Q: The target is the cell wall galactomannoprotein from Akanthomyces.

Target sequence: MVSYTSLCIAMGLLSLTSATPLAKHQAQGLSASSILVKKDTEVVEAAAAFKCQIQTGTNVFRPHLAGWNPTKQEVEMAVTAWLNEVCTVNDFLNSKGTSLAVATAWATDEPNELAILSAVKGLSKEGQNAAAVLRANFPSVLGNLDNIKTGSAPTKDASAAINFDRCCQVVPSVAVLVDAAVKATGAFGGVAPKPEYPNVCSRFECSVASI

Starting minibinder sequence: MDEKDFEFLIERLRKIFKNYDPDDVFEVVLGNGLSKEVKKELLKEFRKLVKNGKSEKDYEKLKKLIKKKAGSQLSDEQVDLGIKILKELLKDKK

Folding the sequences together gives this model.
């Protein structure tokens, strides 16, 4: 059943600003009080089940700086933006209505979010390795989106290559890096939201990752 | 959004849209949230704006039309921001 949880997470960019009059007192939509009210495994799963908002140019979560050692708030903004970009690309690849132009635009921005999270001081080795996997694989994803745009490859073949790479390499590595950045900074109260996988991922038998 | 945040946003979007034509820029900035019929009408007016040299008057006309035709799909604030973004991104594309 679809719930208002996605709206709160969308506005949850919001989650630092969403309680309208009270945002000025407590800018914590996913605050400690929210966590205390829902203190069981369902709270963890609800937070982990990030509900994406399809990105537009006027509804983008944008960290102010991509400098060295981003703050907790900058990490929260970059993660929120990145997970929304991931599901925007998913929506295109799942043929749910997002155009190639939109999907390509936000896939092109994913390396910027990678750069922000990679600058976090104290990233675990697992997070650093995930960042390296992402840097190695983004050119292939972007190249295959361009192949669809130009007609340089059949759309089915390029889409399958994108899906395989994202299912087996890219999205799992986003999850690992996001978790590492969240833990290093205390973003989201230390509980990382998880990227949404494309539906097709259940069809792949990915090789055991050497991460 | 303060001016520094907007400048960072625009710099990022210029990299994203480096190889996009104006129609694709419109689609990503404003068009994605619009119904097919409304988008078709607004894209036609947007194309006129691009051909006419992208004057401030043309942007104001487009802004008012979007608010009128798409007010249930985009807030006034989203339209204002979207037009501001379009003006910056299209400034150097001709």
């Amino acid at each position: 059943m679809v719930s208002y949880t996605s709206l709160c997470i969308a506005m949850g960019l919001l989650s630092l600003t969403s309680a309208t009059p009270l945002a000025k007192h407590q800018a914590q939509g996913l605050s400690a009080s929210s966590i205390l009210v829902k203190k069981d495994t369902e709270v963890v799963e609800a937070a982990a089940a990030f509900k994406c908002q399809i990105q537009t140019g006027t509804n983008v979560f944008r960290p102010h700086l991509a400098g060295w050692n981003p703050t907790k708030q900058e990490v929260e903004m970059a993660v929120t933006a990145w997970l929304n970009e991931v599901c925007t690309v998913n929506d295109f690849l799942n043929s749910k209505g997002t155009s190639l132009a939109v999907a390509t635009a936000w896939a092109t921005d994913e390396p910027n979010e990678l750069a922000i999270l990679s600058a976090v001081k104290g990233l675990s080795k697992e997070g650093q390795n995930a960042a390296a996997v992402l840097r190695a694989n983004f050119p292939s994803v972007l190249g295959n989106l361009d192949n669809i745009k130009t007609g340089s490859a059949p759309t089915k073949d390029a889409s399958a290559a994108i899906n395989f790479d994202r299912c087996c390499q890219v999205v799992p590595s986003v999850a690992v890096l996001v978790d590492a950045a969240v833990k290093a900074t205390g973003a989201f109260g230390g509980v990382a939201p998880k990227p949404e996988y494309p539906n097709v991922c259940s069809r792949f038998e990915c090789s055991v990752a050497s991460i | 959004m303060d001016e520094k945040d907007f400048e960072f946003l625009i710099e990022r979007l210029r990299k994203i849209f480096k190889n996009y034509d104006p129609d694709d820029v419109f689609e990503v900035v404003l068009g994605n949230g619009l119904s097919k019929e409304v988008k078709k009408e607004l894209l036609k007016e947007f194309r006129k704006l691009v051909k006419n040299g992208k004057s401030e008057k043309d942007y104001e006309k487009l802004k008012k039309l979007i608010k009128k035709k798409a007010g249930s799909q985009l807030s006034d604030e989203q339209v204002d921001l979207g037009i501001k973004i379009l003006k910056e991104l299209l400034k150097d594309k001709k």

A: All structures and binding effects discussed here are computed predictions, not experimental measurements.

Q: What do the binder mutations Y20→L and E27→Q do?

A: They are predicted to impair binding severely. Y20, in a binder loop, rests against target A101 and A105 and hydrogen-bonds to their backbone, while E27 in helix 2 hydrogen-bonds to target S99. Leucine lacks the ring and hydroxyl, and glutamine lacks the charge. The candidate has no reliable placement, and either loss could matter.

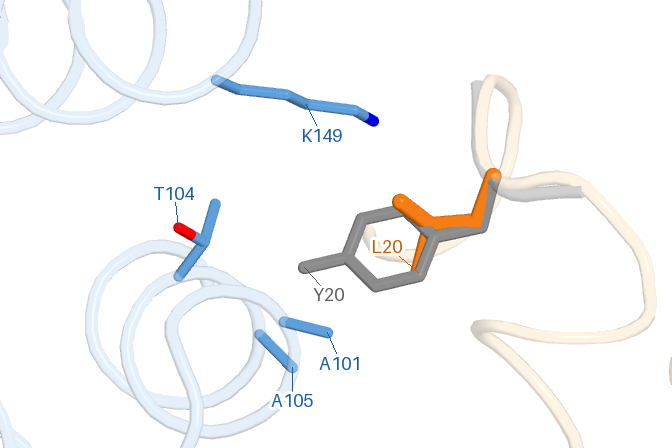
Y20→L overlaid on the parent pose near target A101 and A105, with the old side chain gray, the new one orange and target residues blue. The close-ups each come from a single predicted structure, whose polar contacts are dashed; the discussion ignores those that don't recur across predictions.

Q: What about I16→M with V29→A?

A: This candidate underperforms in silico. I16 in helix 1 nestles against target A105, W106, T108 and D109, whereas V29 in helix 2 only grazes the target's T56–T58 loop. Flexible methionine may fill the site less well, but the new binding geometry is uncertain.

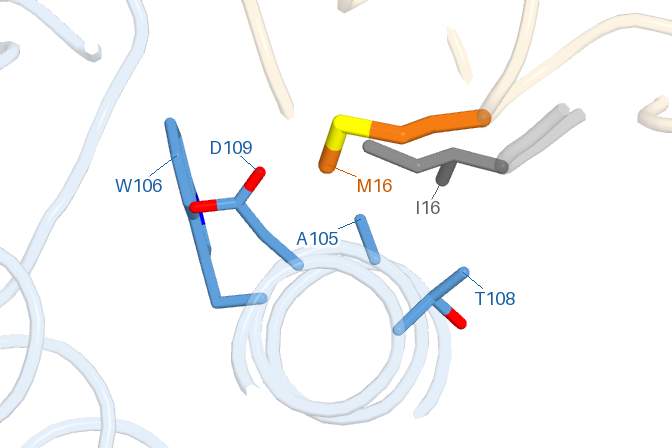
I16→M beside target A105, W106, T108 and D109.

Q: How do F17→I and V28→Y fare?

A: They are computed to be highly unfavorable, leaving no dependable pose. F17 in helix 1 just brushes target A105. V28 in helix 2 sits against target A101, V102 and A105, and its backbone hydrogen-bonds to that of target G57. Tyrosine is plausibly too bulky for so close an approach.

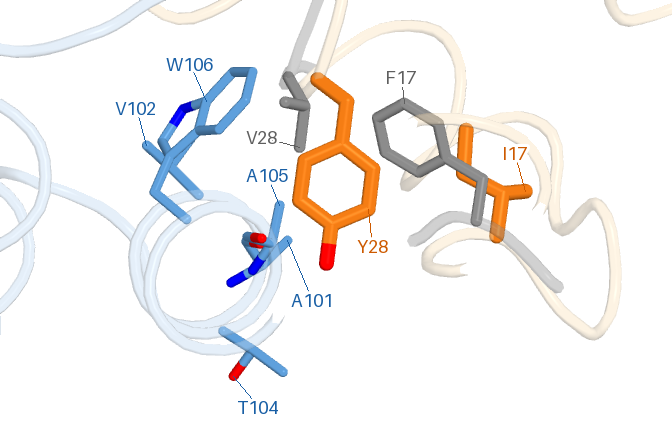
V28→Y and F17→I overlaid on the parent pose near target A101, V102 and A105.

Q: And V28→E with V29→A?

A: The candidate is predicted to bind far more weakly, and its position is unresolved. Glutamate would put a charge on the nonpolar patch that V28 covers, which is probably costly, although shortening V29 may contribute.

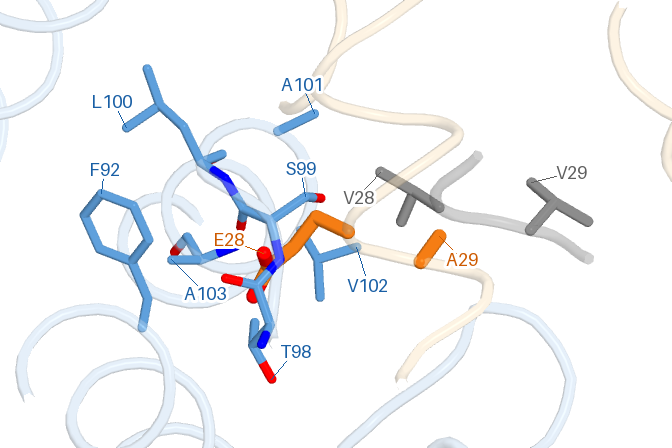
V28→E and V29→A overlaid on the parent pose near target S99, A101 and V102.

Q: What happens with L9→I and Y20→N?

A: They are predicted to weaken binding. Position 9 in helix 1 trades a glancing contact with target R62 for one with V60. Asparagine, perhaps too short, keeps no steady hold on the target. The binder shifts, separating its F8 from target H64 and its L81 from target T58.

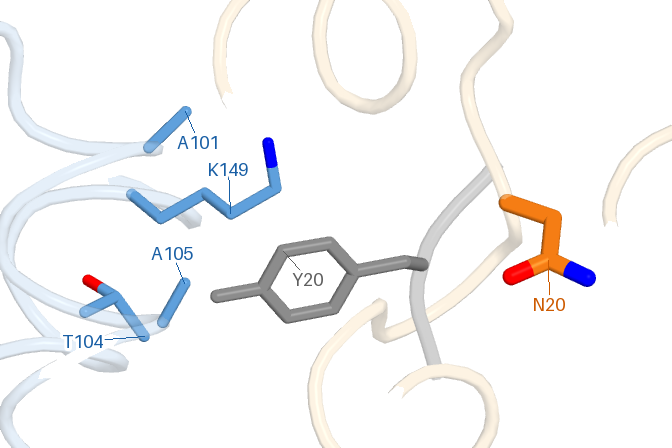
Y20→N beside target A101, T104, A105 and K149.

Q: How about Y20→R with L81→T?

A: Predicted binding is essentially unchanged. Arginine gives up tyrosine's contacts and lies against target T104, near the similarly charged K149. Position 81 in helix 5 lets go of target T58. In the shifted pose, binder E27 meets target A101 and binder N32 meets target T56, possibly offsetting the losses.

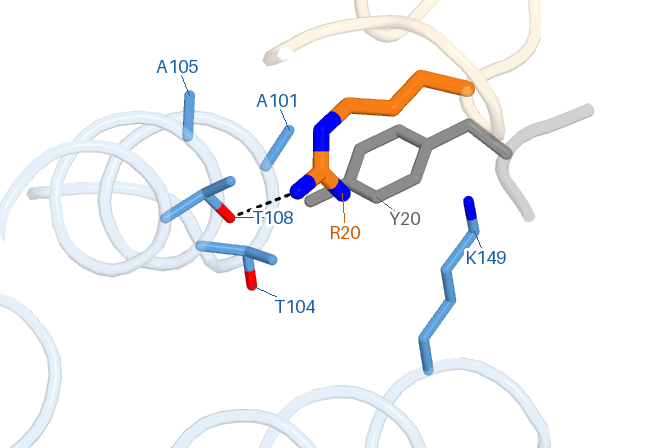
Y20→R beside target A101, T104, T108 and K149.

Q: What if L9→I is paired with Y20→L?

A: That pairing is computed to be unfavorable. The binder moves, bringing I9 against target L7 and F61, and F17 against target A105. However, L20 only skims target A105 and K149, so the added packing apparently falls short of replacing tyrosine's contacts.

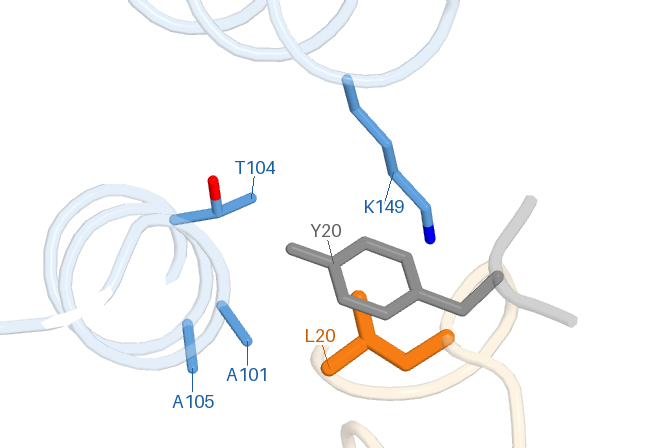
Y20→L beside target A101, T104, A105 and K149.

Q: And Y20→R with V29→I?

A: These are predicted to strengthen binding greatly, and both enter the parent sequence. R20 again lies on target T104 near K149, but also hydrogen-bonds to the A101 backbone, as tyrosine does. I29 touches target G57 and T58 only lightly. Binder F17 settles on target A105, and binder Q78 replaces L81 against target T58. Since arginine with L81→T is neutral, the accompanying mutation seems to matter, though these modest contact changes hardly explain so large a gain.

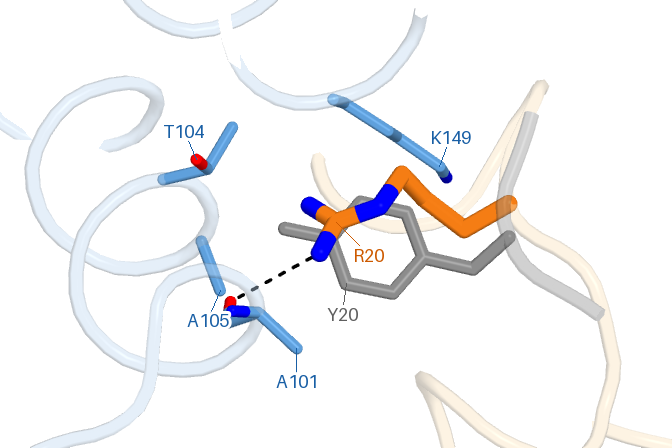
Y20→R beside target A101, T104, A105 and K149.

Q: On this parent, what do F8→Q and E27→I do?

A: They underperform badly in silico, with no credible docking arrangement. In the parent, F8 in helix 1 leans on target H64, and E27 hydrogen-bonds to target S99 while touching A101 and V102. Losing the aromatic ring, the hydrogen bond or both could be responsible.

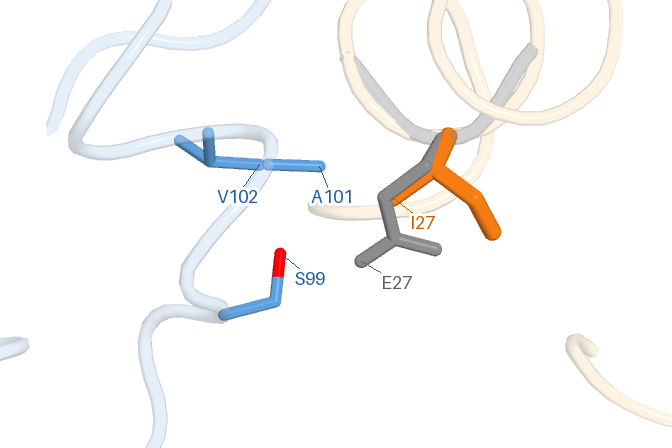
E27→I overlaid on the parent pose near target S99, A101 and V102.

Q: What about two charge reversals, R20→E and E27→K?

A: Binding is predicted to be much weaker, and no clear pose emerges. Glutamate might suit nearby target K149, but it cannot donate arginine's hydrogen bond to the A101 backbone. Lysine, in turn, cannot accept one from target S99. Their effects cannot be separated here.

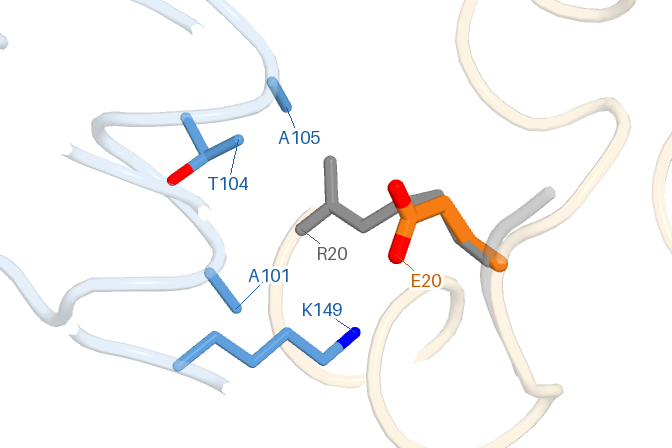
R20→E overlaid on the parent pose near target A101, T104 and K149.

Q: How does R20→Q with Q78→S compare?

A: It is computed to be strongly unfavorable. Q20 retains the bond to target A101's backbone but loses T104, while position 78 in helix 5 leaves target T58 and merely grazes L13 and L14. The displaced binder gains a hydrogen bond from its N19 backbone to target K149. It also loses the V28 bond to target G57, R12 packing with target R62 and N32 packing with target V102, which likely outweighs that gain.

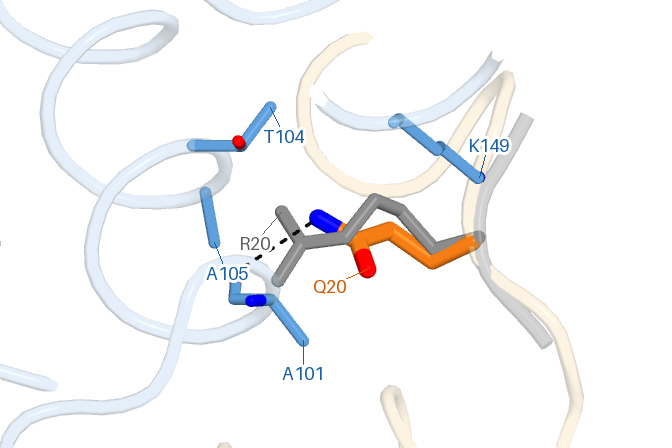
R20→Q near target A101, T104 and K149, with the parent overlaid on the new pose.

Q: What comes of I29→K and L81→S?

A: They are predicted to impair binding sharply, and the binder cannot be placed reliably. In the parent, I29 only brushes target G57 and T58, and L81 target L36, so direct contacts explain little. These nonpolar residues may instead support the binder's own fold.

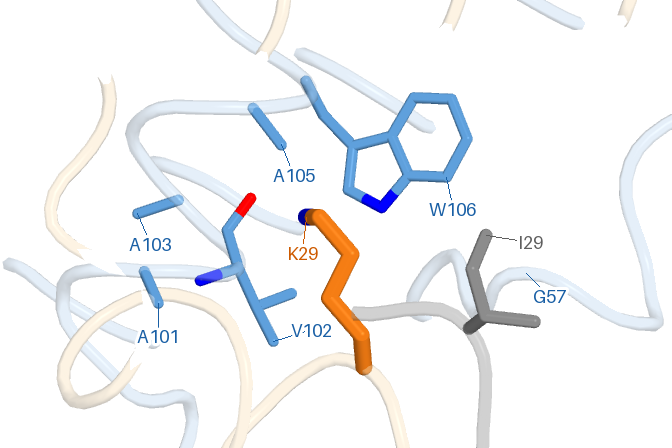
I29→K overlaid on the parent pose near target G57, V102 and W106.

Q: And D5→I with E77→Y?

A: This candidate is predicted to bind much more weakly. Neither position, in helices 1 and 5 respectively, has a steady target contact before or after. The binder shifts, taking F17 off target A105 and Q78 off target T58, but the contacts do not reveal why.

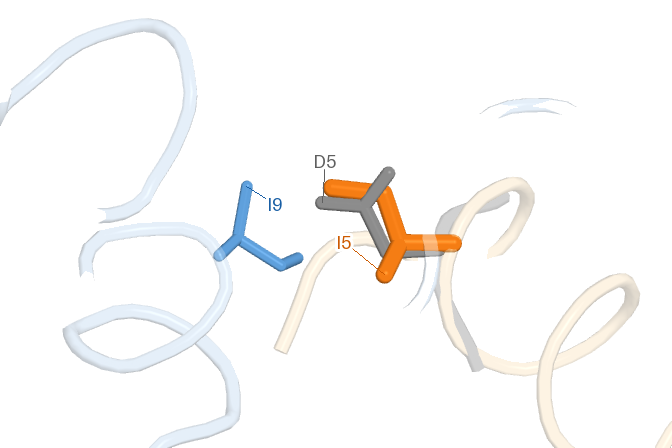
D5→I with target I9, showing the parent overlaid on the new pose.

Q: What do D24→K and L30→K do?

A: These helix 2 mutations are computed to be very unfavorable, with no trustworthy pose. D24 touches target A101 and forms a salt bridge with K149, so lysine could turn attraction into repulsion. L30 scarcely reaches target T58, and a charge there might disturb the binder's packing.

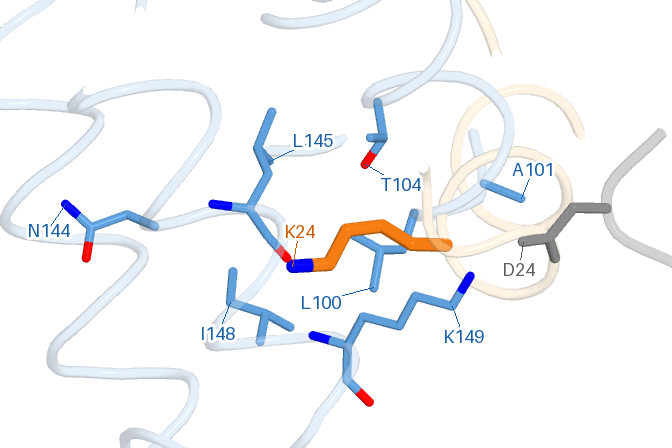
D24→K overlaid on the parent pose near target A101, T104 and K149.

Q: How do R12→F and I16→V fare?

A: They are predicted to weaken binding drastically, leaving the complex poorly defined. R12 in helix 1 forms salt bridges with target D109 and E113, hydrogen-bonds to the P63 backbone, and contacts N112 and the similarly charged R62. Phenylalanine can make none of those polar bonds, and valine probably offers less surface to target A105 and D109.

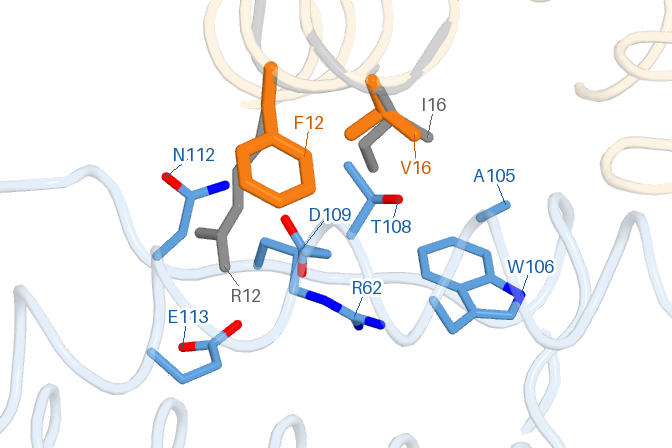
R12→F and I16→V overlaid on the parent pose near target R62, A105, D109 and E113.

Q: What about R12→K and I16→L at the same positions?

A: This candidate also underperforms heavily in silico and has no convincing pose. Lysine keeps the charge and leucine the nonpolar bulk, suggesting that the site depends on arginine's reach and multiple hydrogen-bond donors, on isoleucine's branching, or on both.

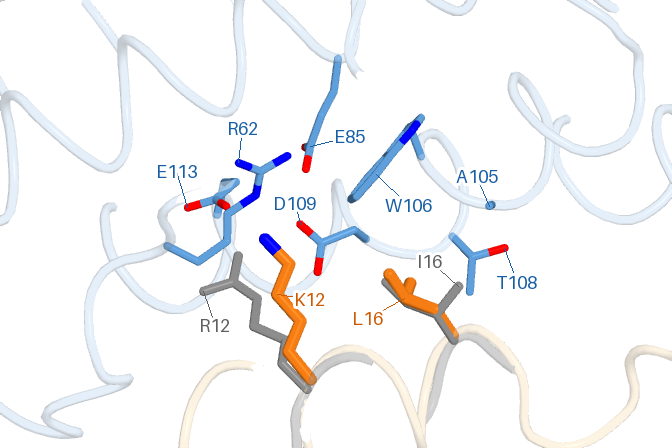
R12→K and I16→L overlaid on the parent pose near target W106, D109 and E113.

Q: And R20→F with I85→L?

A: They are predicted to improve binding, and both join the parent sequence. F20 gives up the bond to target A101 but covers T104 and A105, and it removes a positive charge near target K149. Position 85 in helix 5 still only grazes target G57, while binder F17 loses its packing with target A105. The ring is a plausible source of the gain, though the mutations are not separated.

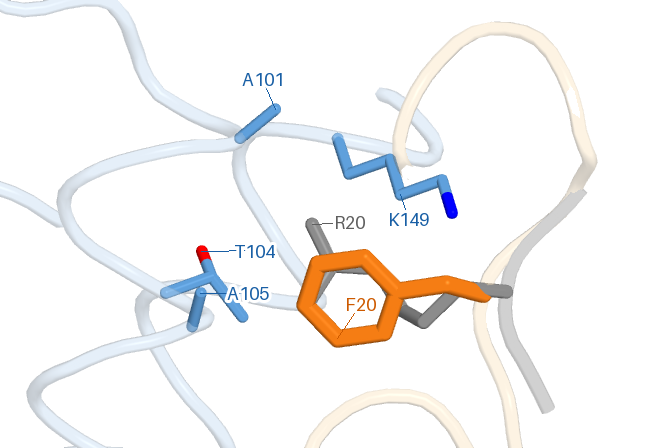
R20→F beside target A101, T104, A105 and K149.

Q: Which sequence is best overall?

A: The one carrying Y20→F, V29→I and I85→L relative to the start, which is predicted to bind far more tightly, with a confidently modelled interface.

Final sequence: MDEKDFEFLIERLRKIFKNFDPDDVFEVILGNGLSKEVKKELLKEFRKLVKNGKSEKDYEKLKKLIKKKAGSQLSDEQVDLGIKLLKELLKDKK

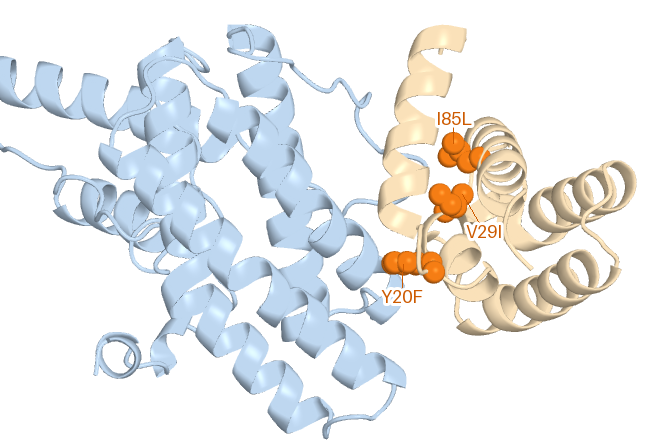
The whole final complex, with the target pale blue, the binder pale orange and side chains that differ from the start as orange spheres.

Q: What does this target want from a binder?

A: The predictions favor close nonpolar packing on the target helix bearing A101, V102, A105 and W106. Binder I16 and a compact V28 supply it, helped by L13 and N32, with V28's backbone bonded to target G57. At position 20, phenylalanine features in the best design, tyrosine and arginine are workable, and every candidate with leucine, asparagine, glutamine or glutamate loses ground.

Around that patch, they favor binder R12 facing target D109 and E113, an acidic D24 facing target K149, and E27 hydrogen-bonding to target S99. In the final model, the target's loops are also held by binder F8 on P63 and H64, binder L9 on V60, binder Q78 on T58, and a salt bridge from binder D5 to R62.

They disfavor bulk or charge at binder position 28, reversed charges at 24 and 27, lysine at 29 or 30, and even conservative replacement of R12 and I16 together. Because every candidate carries two mutations, these preferences for single positions remain inferences.